How does a binder get a grip on a surface where greasy side chains lie among glutamates? Burying nonpolar groups can pay well, but a carboxylate stripped of its water needs a polar partner in return. That was the problem posed by this site on a universal stress protein from Natrialbaceae.

The target sequence: MPDRVLVALDGSKQSENALAYAVDTFPDATLVCFHAIDPFDSDPEGADAEPLTESWLEGEHERADQLFDRALEAVGVDAERIERETSIGAPAESIVAYAEQEAIDGIVVGSYGRGEASHLKLGSVSEVVVRRAPVPVTVVR

The starting binder, a nanobody: QVQLVETGGGLVQPGGSLRLSCTASGFSGKIYNETWYRQAPGKQRELVAVIHVFNGSTNYTDSVRGRFTISRDNTKNMVYLQMNSLKPEDTAVYYCNVNNLRSWGQGTQVTVSS

Predicted complex (target, then binder):
Amino acid sequence: MPDRVLVALDGSKQSENALAYAVDTFPDATLVCFHAIDPFDSDPEGADAEPLTESWLEGEHERADQLFDRALEAVGVDAERIERETSIGAPAESIVAYAEQEAIDGIVVGSYGRGEASHLKLGSVSEVVVRRAPVPVTVVR
Amino acid sequence: QVQLVETGGGLVQPGGSLRLSCTASGFSGKIYNETWYRQAPGKQRELVAVIHVFNGSTNYTDSVRGRFTISRDNTKNMVYLQMNSLKPEDTAVYYCNVNNLRSWGQGTQVTVSS
């Protein structure tokens, strides 16, 4: 039985569905809710703080906290089951790096179906994680 | 209890080079990424470079791309910042970090002046 399961969260409904799946499927596991902050691919449009500054990064951490709060509330999972983790870097690479270096027994990610214009963007994260992760990966539709 | 120690700063002329080094000691967890930041006088600390430990992938802020190279020695747990073609705008205190810790070392001063 997995002891620690990473759940990738990006604020999308699909990532919340992935969390709900993990909650139901791994009732005894600690869920590591993971969000990557990518400061080098960010669009500076609309940001209040100057990109890549300490203030900008602190704002990104604050947004990540709000993202976690919303996901936990939406799914109705006890906070005691959850560890929150953020990392600086591209999402897929950060997920794999964390799983390589921490005691992670499984990864749960959301995915997007093929046939939509946006699936090209969505395939890159789940595709890399599936190909490179050192542990079982569940892709939740 | 984590100690971040930056070395290698100094005074250099425009167009010169410096190599900064960073050691992190007292860190009990695993390291996923290492970063360099800099803080110019009167400005906020800003991210300069990141390296991912797993695959060695790197990224840089635009103003240093092509001039600075972040690298890591896995056997010594040391990270480096090779700075080439230095400009007066690169004058700052440089700081390293691991896993985006909220604590900081003393930094190392880089001054680019003719």

Residues are numbered sequentially along each chain, not by an antibody scheme. Nothing was measured in a lab: every structure and every verdict came from a computer prediction of the interface. The starting nanobody, which the model could not place with confidence, served as the first lead.

## Candidate 1: positions 52 and 59

The first candidate changed H to Y at position 52 and N to M at position 59, both in CDR2, and was disfavored by the calculation. The edits added aromatic and nonpolar surface, but placement remained uncertain, so no contact could explain the decline.

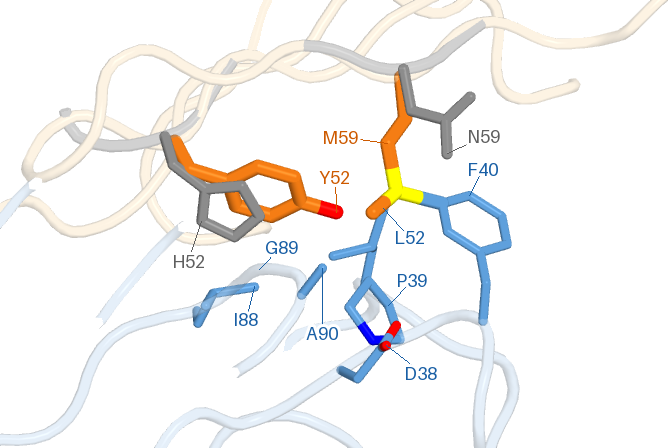
H52Y and N59M near target F40 and I88, with the old binder laid onto the new pose, old side chains in gray, new ones in orange and target residues in blue. Only one of the repeated predictions is pictured each time, with dashes for its possible hydrogen bonds; the description keeps to bonds found in a majority of the models.

## Candidate 2: positions 33 and 52

With N to Y at position 33 in CDR1 and H to I at position 52, the modelled interface deteriorated. Both side chains became more hydrophobic, yet no reliable binding arrangement emerged, and the pair was dropped.

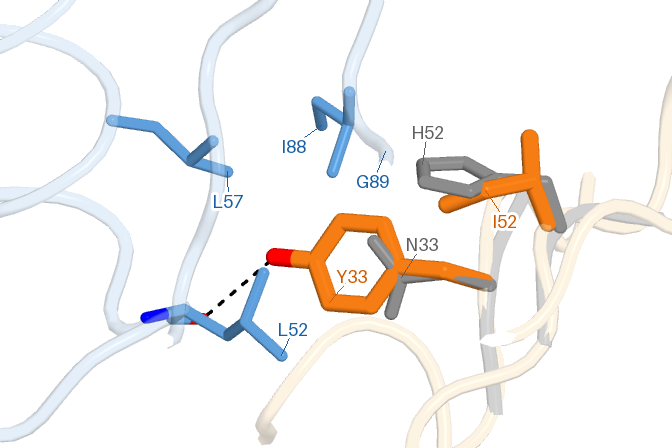
N33Y and H52I near target L52, L57 and I88, with the old binder laid onto the new pose.

## Candidate 3: positions 54 and 102

Changing F to R at position 54 in CDR2 and R to T at position 102 in CDR3 was predicted to weaken binding. In effect, a positive charge moved between loops and an aromatic ring disappeared. The model still could not settle on a placement.

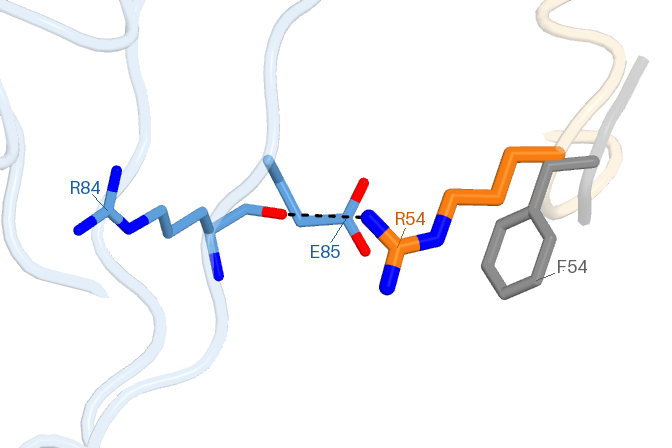
F54R near target R84 and E85, with the old binder laid onto the new pose.

## Candidate 4: positions 59 and 100

Next came N to W at position 59 and N to Q at position 100 in CDR3, which the calculation disfavored. One amide became a bulky ring and the other grew longer, with no trustworthy contacts to interpret.

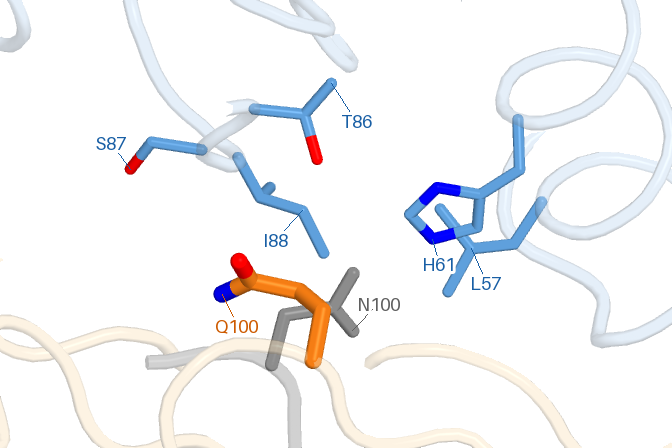
N100Q near target L57, H61 and I88.

## Candidate 5: positions 32 and 54

Y to H at position 32 in CDR1, with F to S at position 54, left the prediction essentially unchanged. Shrinking these two aromatics did not resolve where the nanobody sat, and the starting sequence remained the current lead.

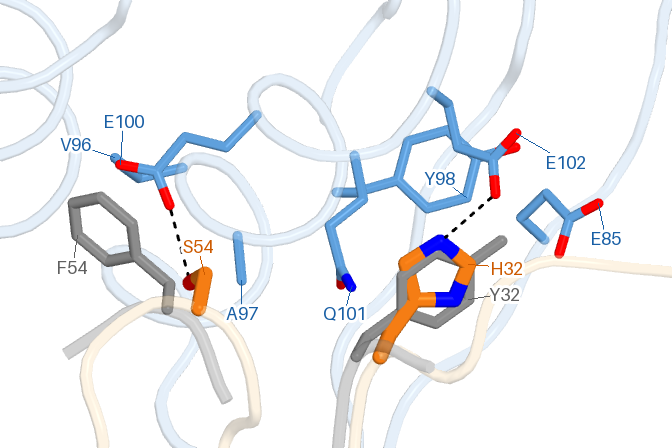
Y32H and F54S near target A97, Y98 and Q101.

## Candidate 6: positions 57 and 100

After S to T at position 57 in CDR2 and N to F at position 100, the modelled interface deteriorated. The extra methyl group and ring brought no dependable docking, leaving the cause unclear.

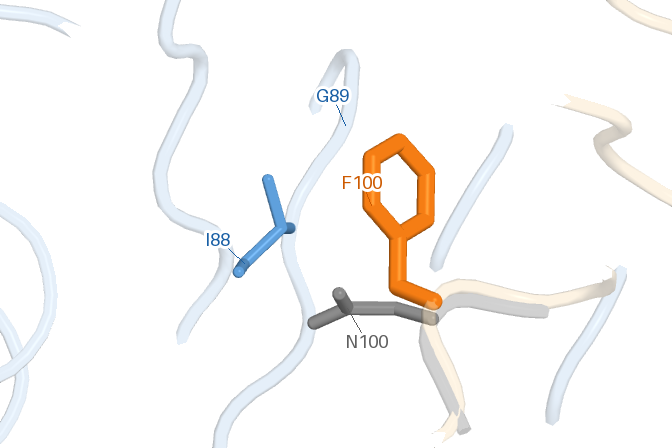
N100F near target I88 and G89, with the old binder laid onto the new pose.

## Candidate 7: positions 50 and 55

V to I at position 50 and N to F at position 55, both in CDR2, were strongly favored by the calculation. A confident pose appeared. Binder I50 rested against target F40, while binder F55 lay against target E93, V96, V128 and R132.

The valines and the aliphatic stems of the charged residues offered a plausible bed for a phenyl ring, which could shed water more easily than the old amide. The edits arrived together, so they shared the credit, and both were carried into the current lead.

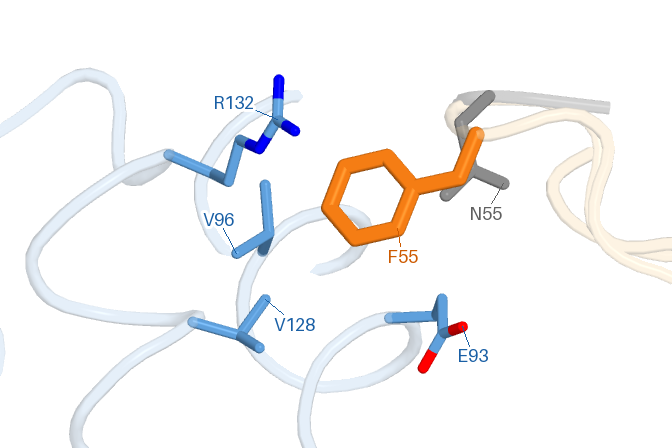
N55F with target E93, V96, V128 and R132.

## Candidate 8: positions 33 and 50

N to Y at position 33, with I to W at position 50, was predicted to weaken binding sharply. In the current lead, binder N33 hydrogen-bonded to the backbone of target I88, and binder I50 touched target F40. With large rings at both positions, the model lost its confident placement. Crowding was a reasonable guess, though either edit could have been responsible.

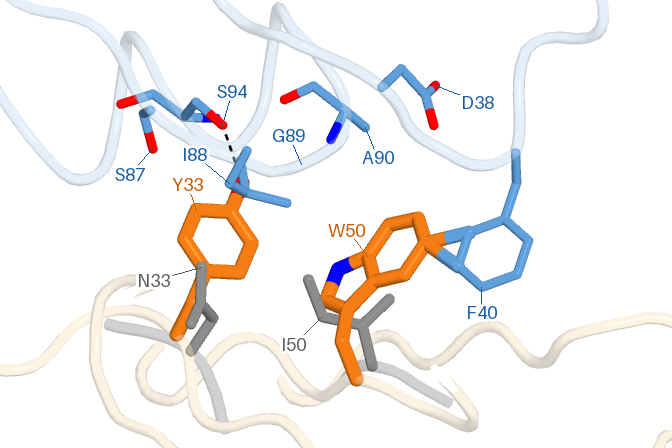
N33Y and I50W near target F40, I88 and G89.

## Candidate 9: positions 55 and 100

This candidate carried F to K at position 55 and N to K at position 100, and the modelled interface deteriorated severely. Binder F55 had occupied the patch around target V96, and binder N100 had leaned on target I88. With the lysines, no reliable pose remained. Positive charge might seem suited to an acidic target, but here it probably substituted poorly for close packing.

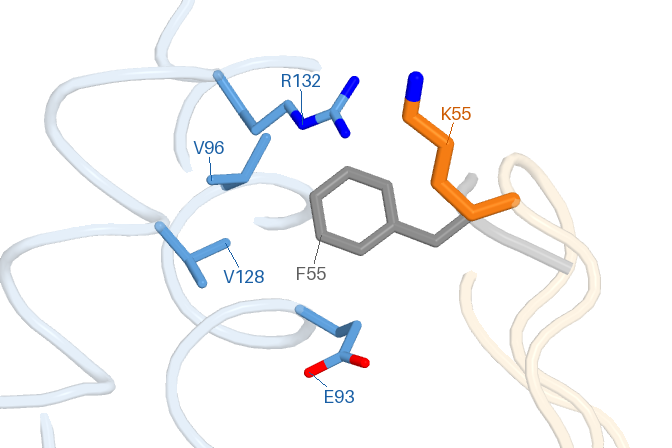
F55K near target E93, V96, V128 and R132, with the variant laid onto the earlier design's pose.

## Candidate 10: positions 30 and 32

K to R at position 30 and Y to F at position 32, both in CDR1, made no appreciable difference to the prediction. Binder K30 had touched target Q101, whereas the arginine formed a salt bridge with target E100. Binder F32 kept the tyrosine's packing against target A97 and Q101, suggesting that the hydroxyl was dispensable. The new ion pair brought no evident net gain, and neither edit was kept.

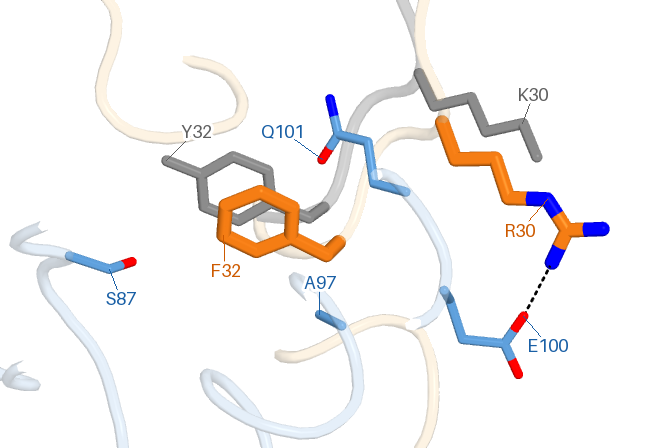
K30R and Y32F with target A97, E100 and Q101.

## Candidate 11: positions 32 and 57

The calculation disfavored Y to V at position 32 combined with S to R at position 57. The valine still reached target A97 but no longer Q101. Binder R57 replaced the serine's hydrogen bond to target E93 with a salt bridge, while binder F55 lost touch with target V128. The lost packing may have outweighed the added charge attraction.

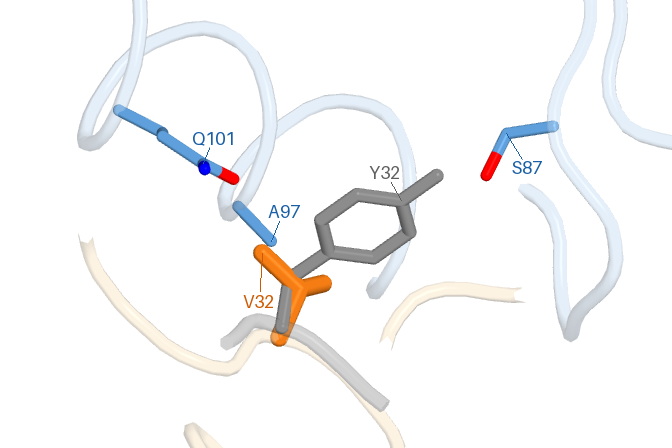
Y32V with target S87, A97 and Q101.

## Candidate 12: positions 50 and 55

With I to M at position 50 and F to R at position 55, predicted binding weakened greatly. The isoleucine's contact with target F40 and the phenylalanine's seat at target V96 gave way to an uncertain placement. An arginine at binder position 55 might also have been repelled by target R132. This echoed the lysine result, though both cations had come with a second edit.

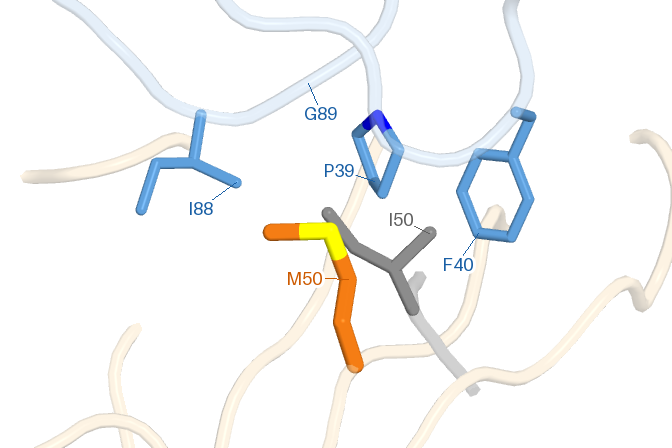
I50M near target P39, F40 and I88.

## Candidate 13: positions 31 and 32

I to S at position 31 in CDR1 and Y to Q at position 32 were neutral in the calculation. Binder I31 had only grazed target Q101, and the serine hydrogen-bonded to it through its own backbone. Binder Q32 packed against target Y98 and Q101, where the tyrosine had met A97 and Q101. A ring therefore seemed optional there, and the current lead stayed in place.

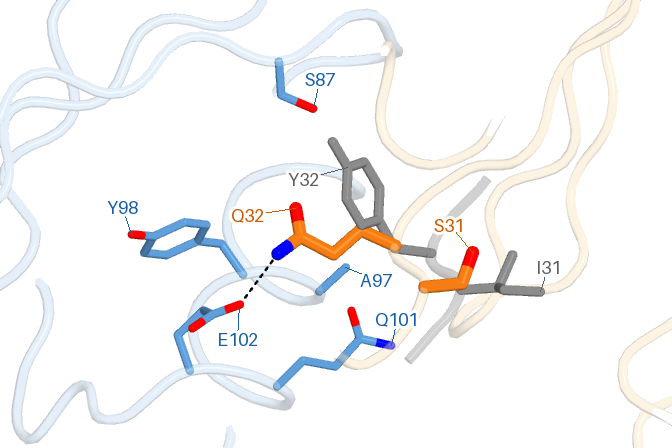
I31S and Y32Q with target A97, Y98 and Q101.

## Candidate 14: positions 32 and 52

With Y to H at position 32 and H to I at position 52, the modelled interface improved. Binder H32 left target A97, packed against Y98, Q101 and E102, and hydrogen-bonded to E102, a natural partner for an imidazole. Binder I52 only brushed the surface, giving up the histidine's packing on target G89, A90 and E93 and its hydrogen bond to the A90 backbone.

The neighbors adjusted too. Binder K30 gained target E102, binder I50 gained target I88, and binder F54 traded target V96 for Q101. Binder N33 lost its hydrogen bond, and binder E46 left target T53.

Both edits entered the current lead. Each had appeared earlier in a pair that brought no gain, so their value probably depended on the surrounding sequence.

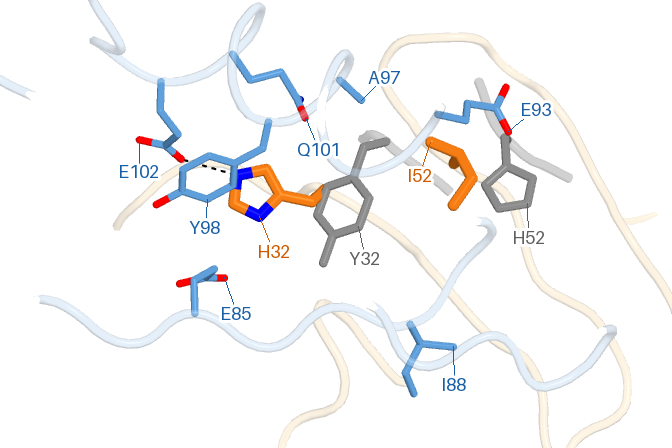
Y32H and H52I with target I88, E93, Y98, Q101 and E102.

## Candidate 15: positions 50 and 57

I to V at position 50 and S to G at position 57 were predicted to weaken binding. The shorter valine kept target F40 but lost I88, and glycine could not supply the serine's hydrogen bond to target E93. Binder F55 also slipped off target A97. New contacts from binder N33 and I52 apparently did not compensate. Still, the pose survived with valine, hinting that F55 had been the larger contributor in candidate 7.

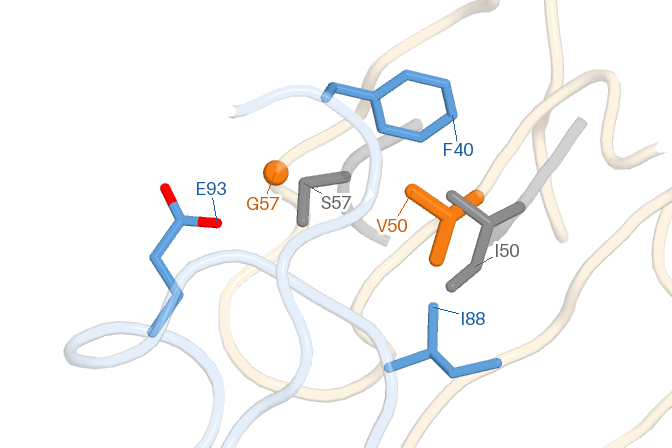
I50V and S57G with target F40, I88 and E93.

## Candidate 16: positions 57 and 59

The calculation strongly disfavored S to R at position 57 together with N to L at position 59. Binder S57 had bonded to target E93 and binder N59 had rested on target F40, but now the docking became unreliable. Arginine had preserved a pose in candidate 11, which cast suspicion on the branched leucine, although the background sequence also differed.

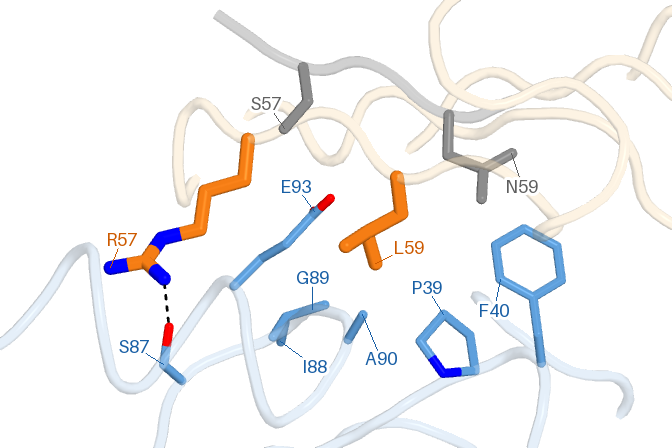
S57R and N59L near target F40, I88 and E93.

## Candidate 17: positions 57 and 100

Under S to A at position 57 and N to G at position 100, the modelled interface deteriorated. Alanine touched target E93 without hydrogen-bonding to it. Binder N100 had bonded to target H61 and packed against I88, whereas glycine scarcely reached either. Binder N33 gained hydrogen bonds to target S87 and the I88 backbone, and binder I52 settled against target E93, but these seemed insufficient to offset the trimmed side chains.

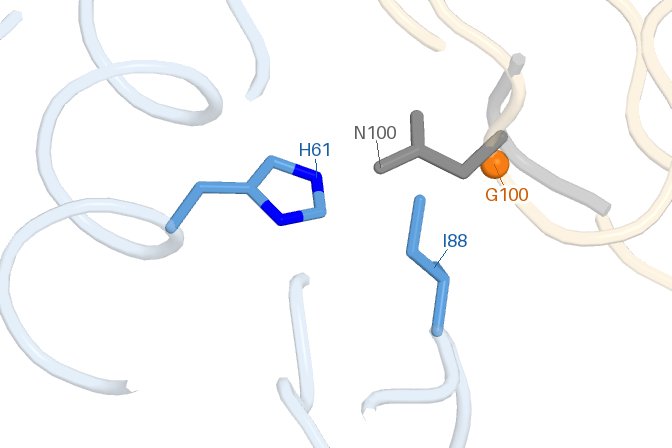
N100G with target H61 and I88.

## Candidate 18: positions 100 and 102

N to Y at position 100 and R to Q at position 102 were predicted to strengthen binding. The tyrosine gave up the asparagine's hydrogen bond to target H61 but spread across target L57, H61 and I88, a surface suited to a broad ring. Binder position 102 made no steady contact before or after. The contacts thus pointed toward the tyrosine, though an indirect effect of removing the arginine remained possible. Both edits were kept.

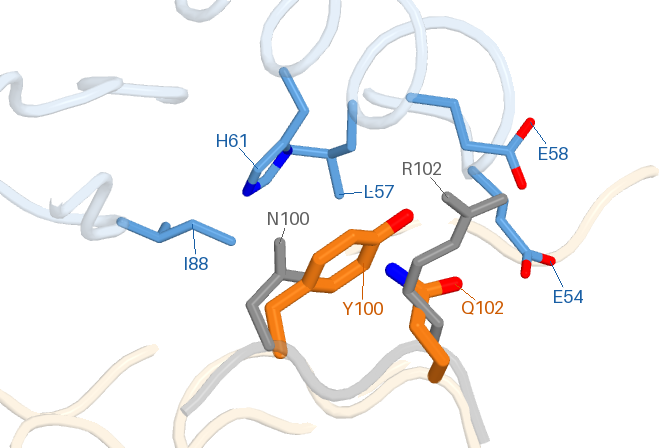
N100Y and R102Q near target E54, L57, H61 and I88.

## The resulting design

Candidate 18 was the best overall, with a confident modelled interface that the calculation favored far above the start. It combined the edits of candidates 7, 14 and 18.

Its sequence: QVQLVETGGGLVQPGGSLRLSCTASGFSGKIHNETWYRQAPGKQRELVAIIIVFFGSTNYTDSVRGRFTISRDNTKNMVYLQMNSLKPEDTAVYYCNVNYLQSWGQGTQVTVSS

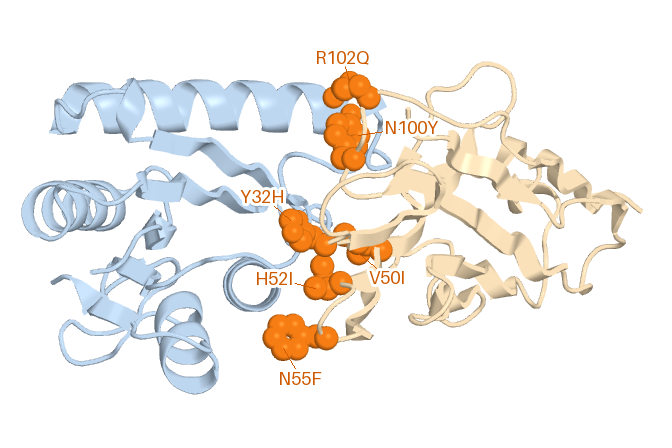
The whole final complex, with the target in pale blue, the binder in pale orange and side chains that differ from the start as orange spheres.

## What this target wanted

The predictions favored nonpolar packing at several spots: binder F55 against target E93, V96, A97 and R132, a medium-sized branched I50 against target F40 and I88, and an aromatic Y100 across target L57, H61 and I88. Binder F54 added a ring against target A97, E100 and Q101.

Around these, the favored design used compact polar groups: binder H32 bonded to target E102, binder S57 to target E93, and binder N33, its bond restored, to the target I88 backbone. Binder K30 and the I31 backbone bonded to target Q101, and binder N59 lay on target F40.

The unedited framework took part as well. Binder Y37 met target L57, binder Q44 bonded to target S55, binder R45 formed a salt bridge with target E54, and binder L47 packed against target P39, F40 and L52.

With the caution that every edit was tested in a pair, the predictions argued against a cation at binder position 55, large rings at 33 and 50, replacing S57 or N59, and glycine or lysine at 100. On this acidic surface they favored well-fitted packing and neutral hydrogen-bond partners over added positive charge.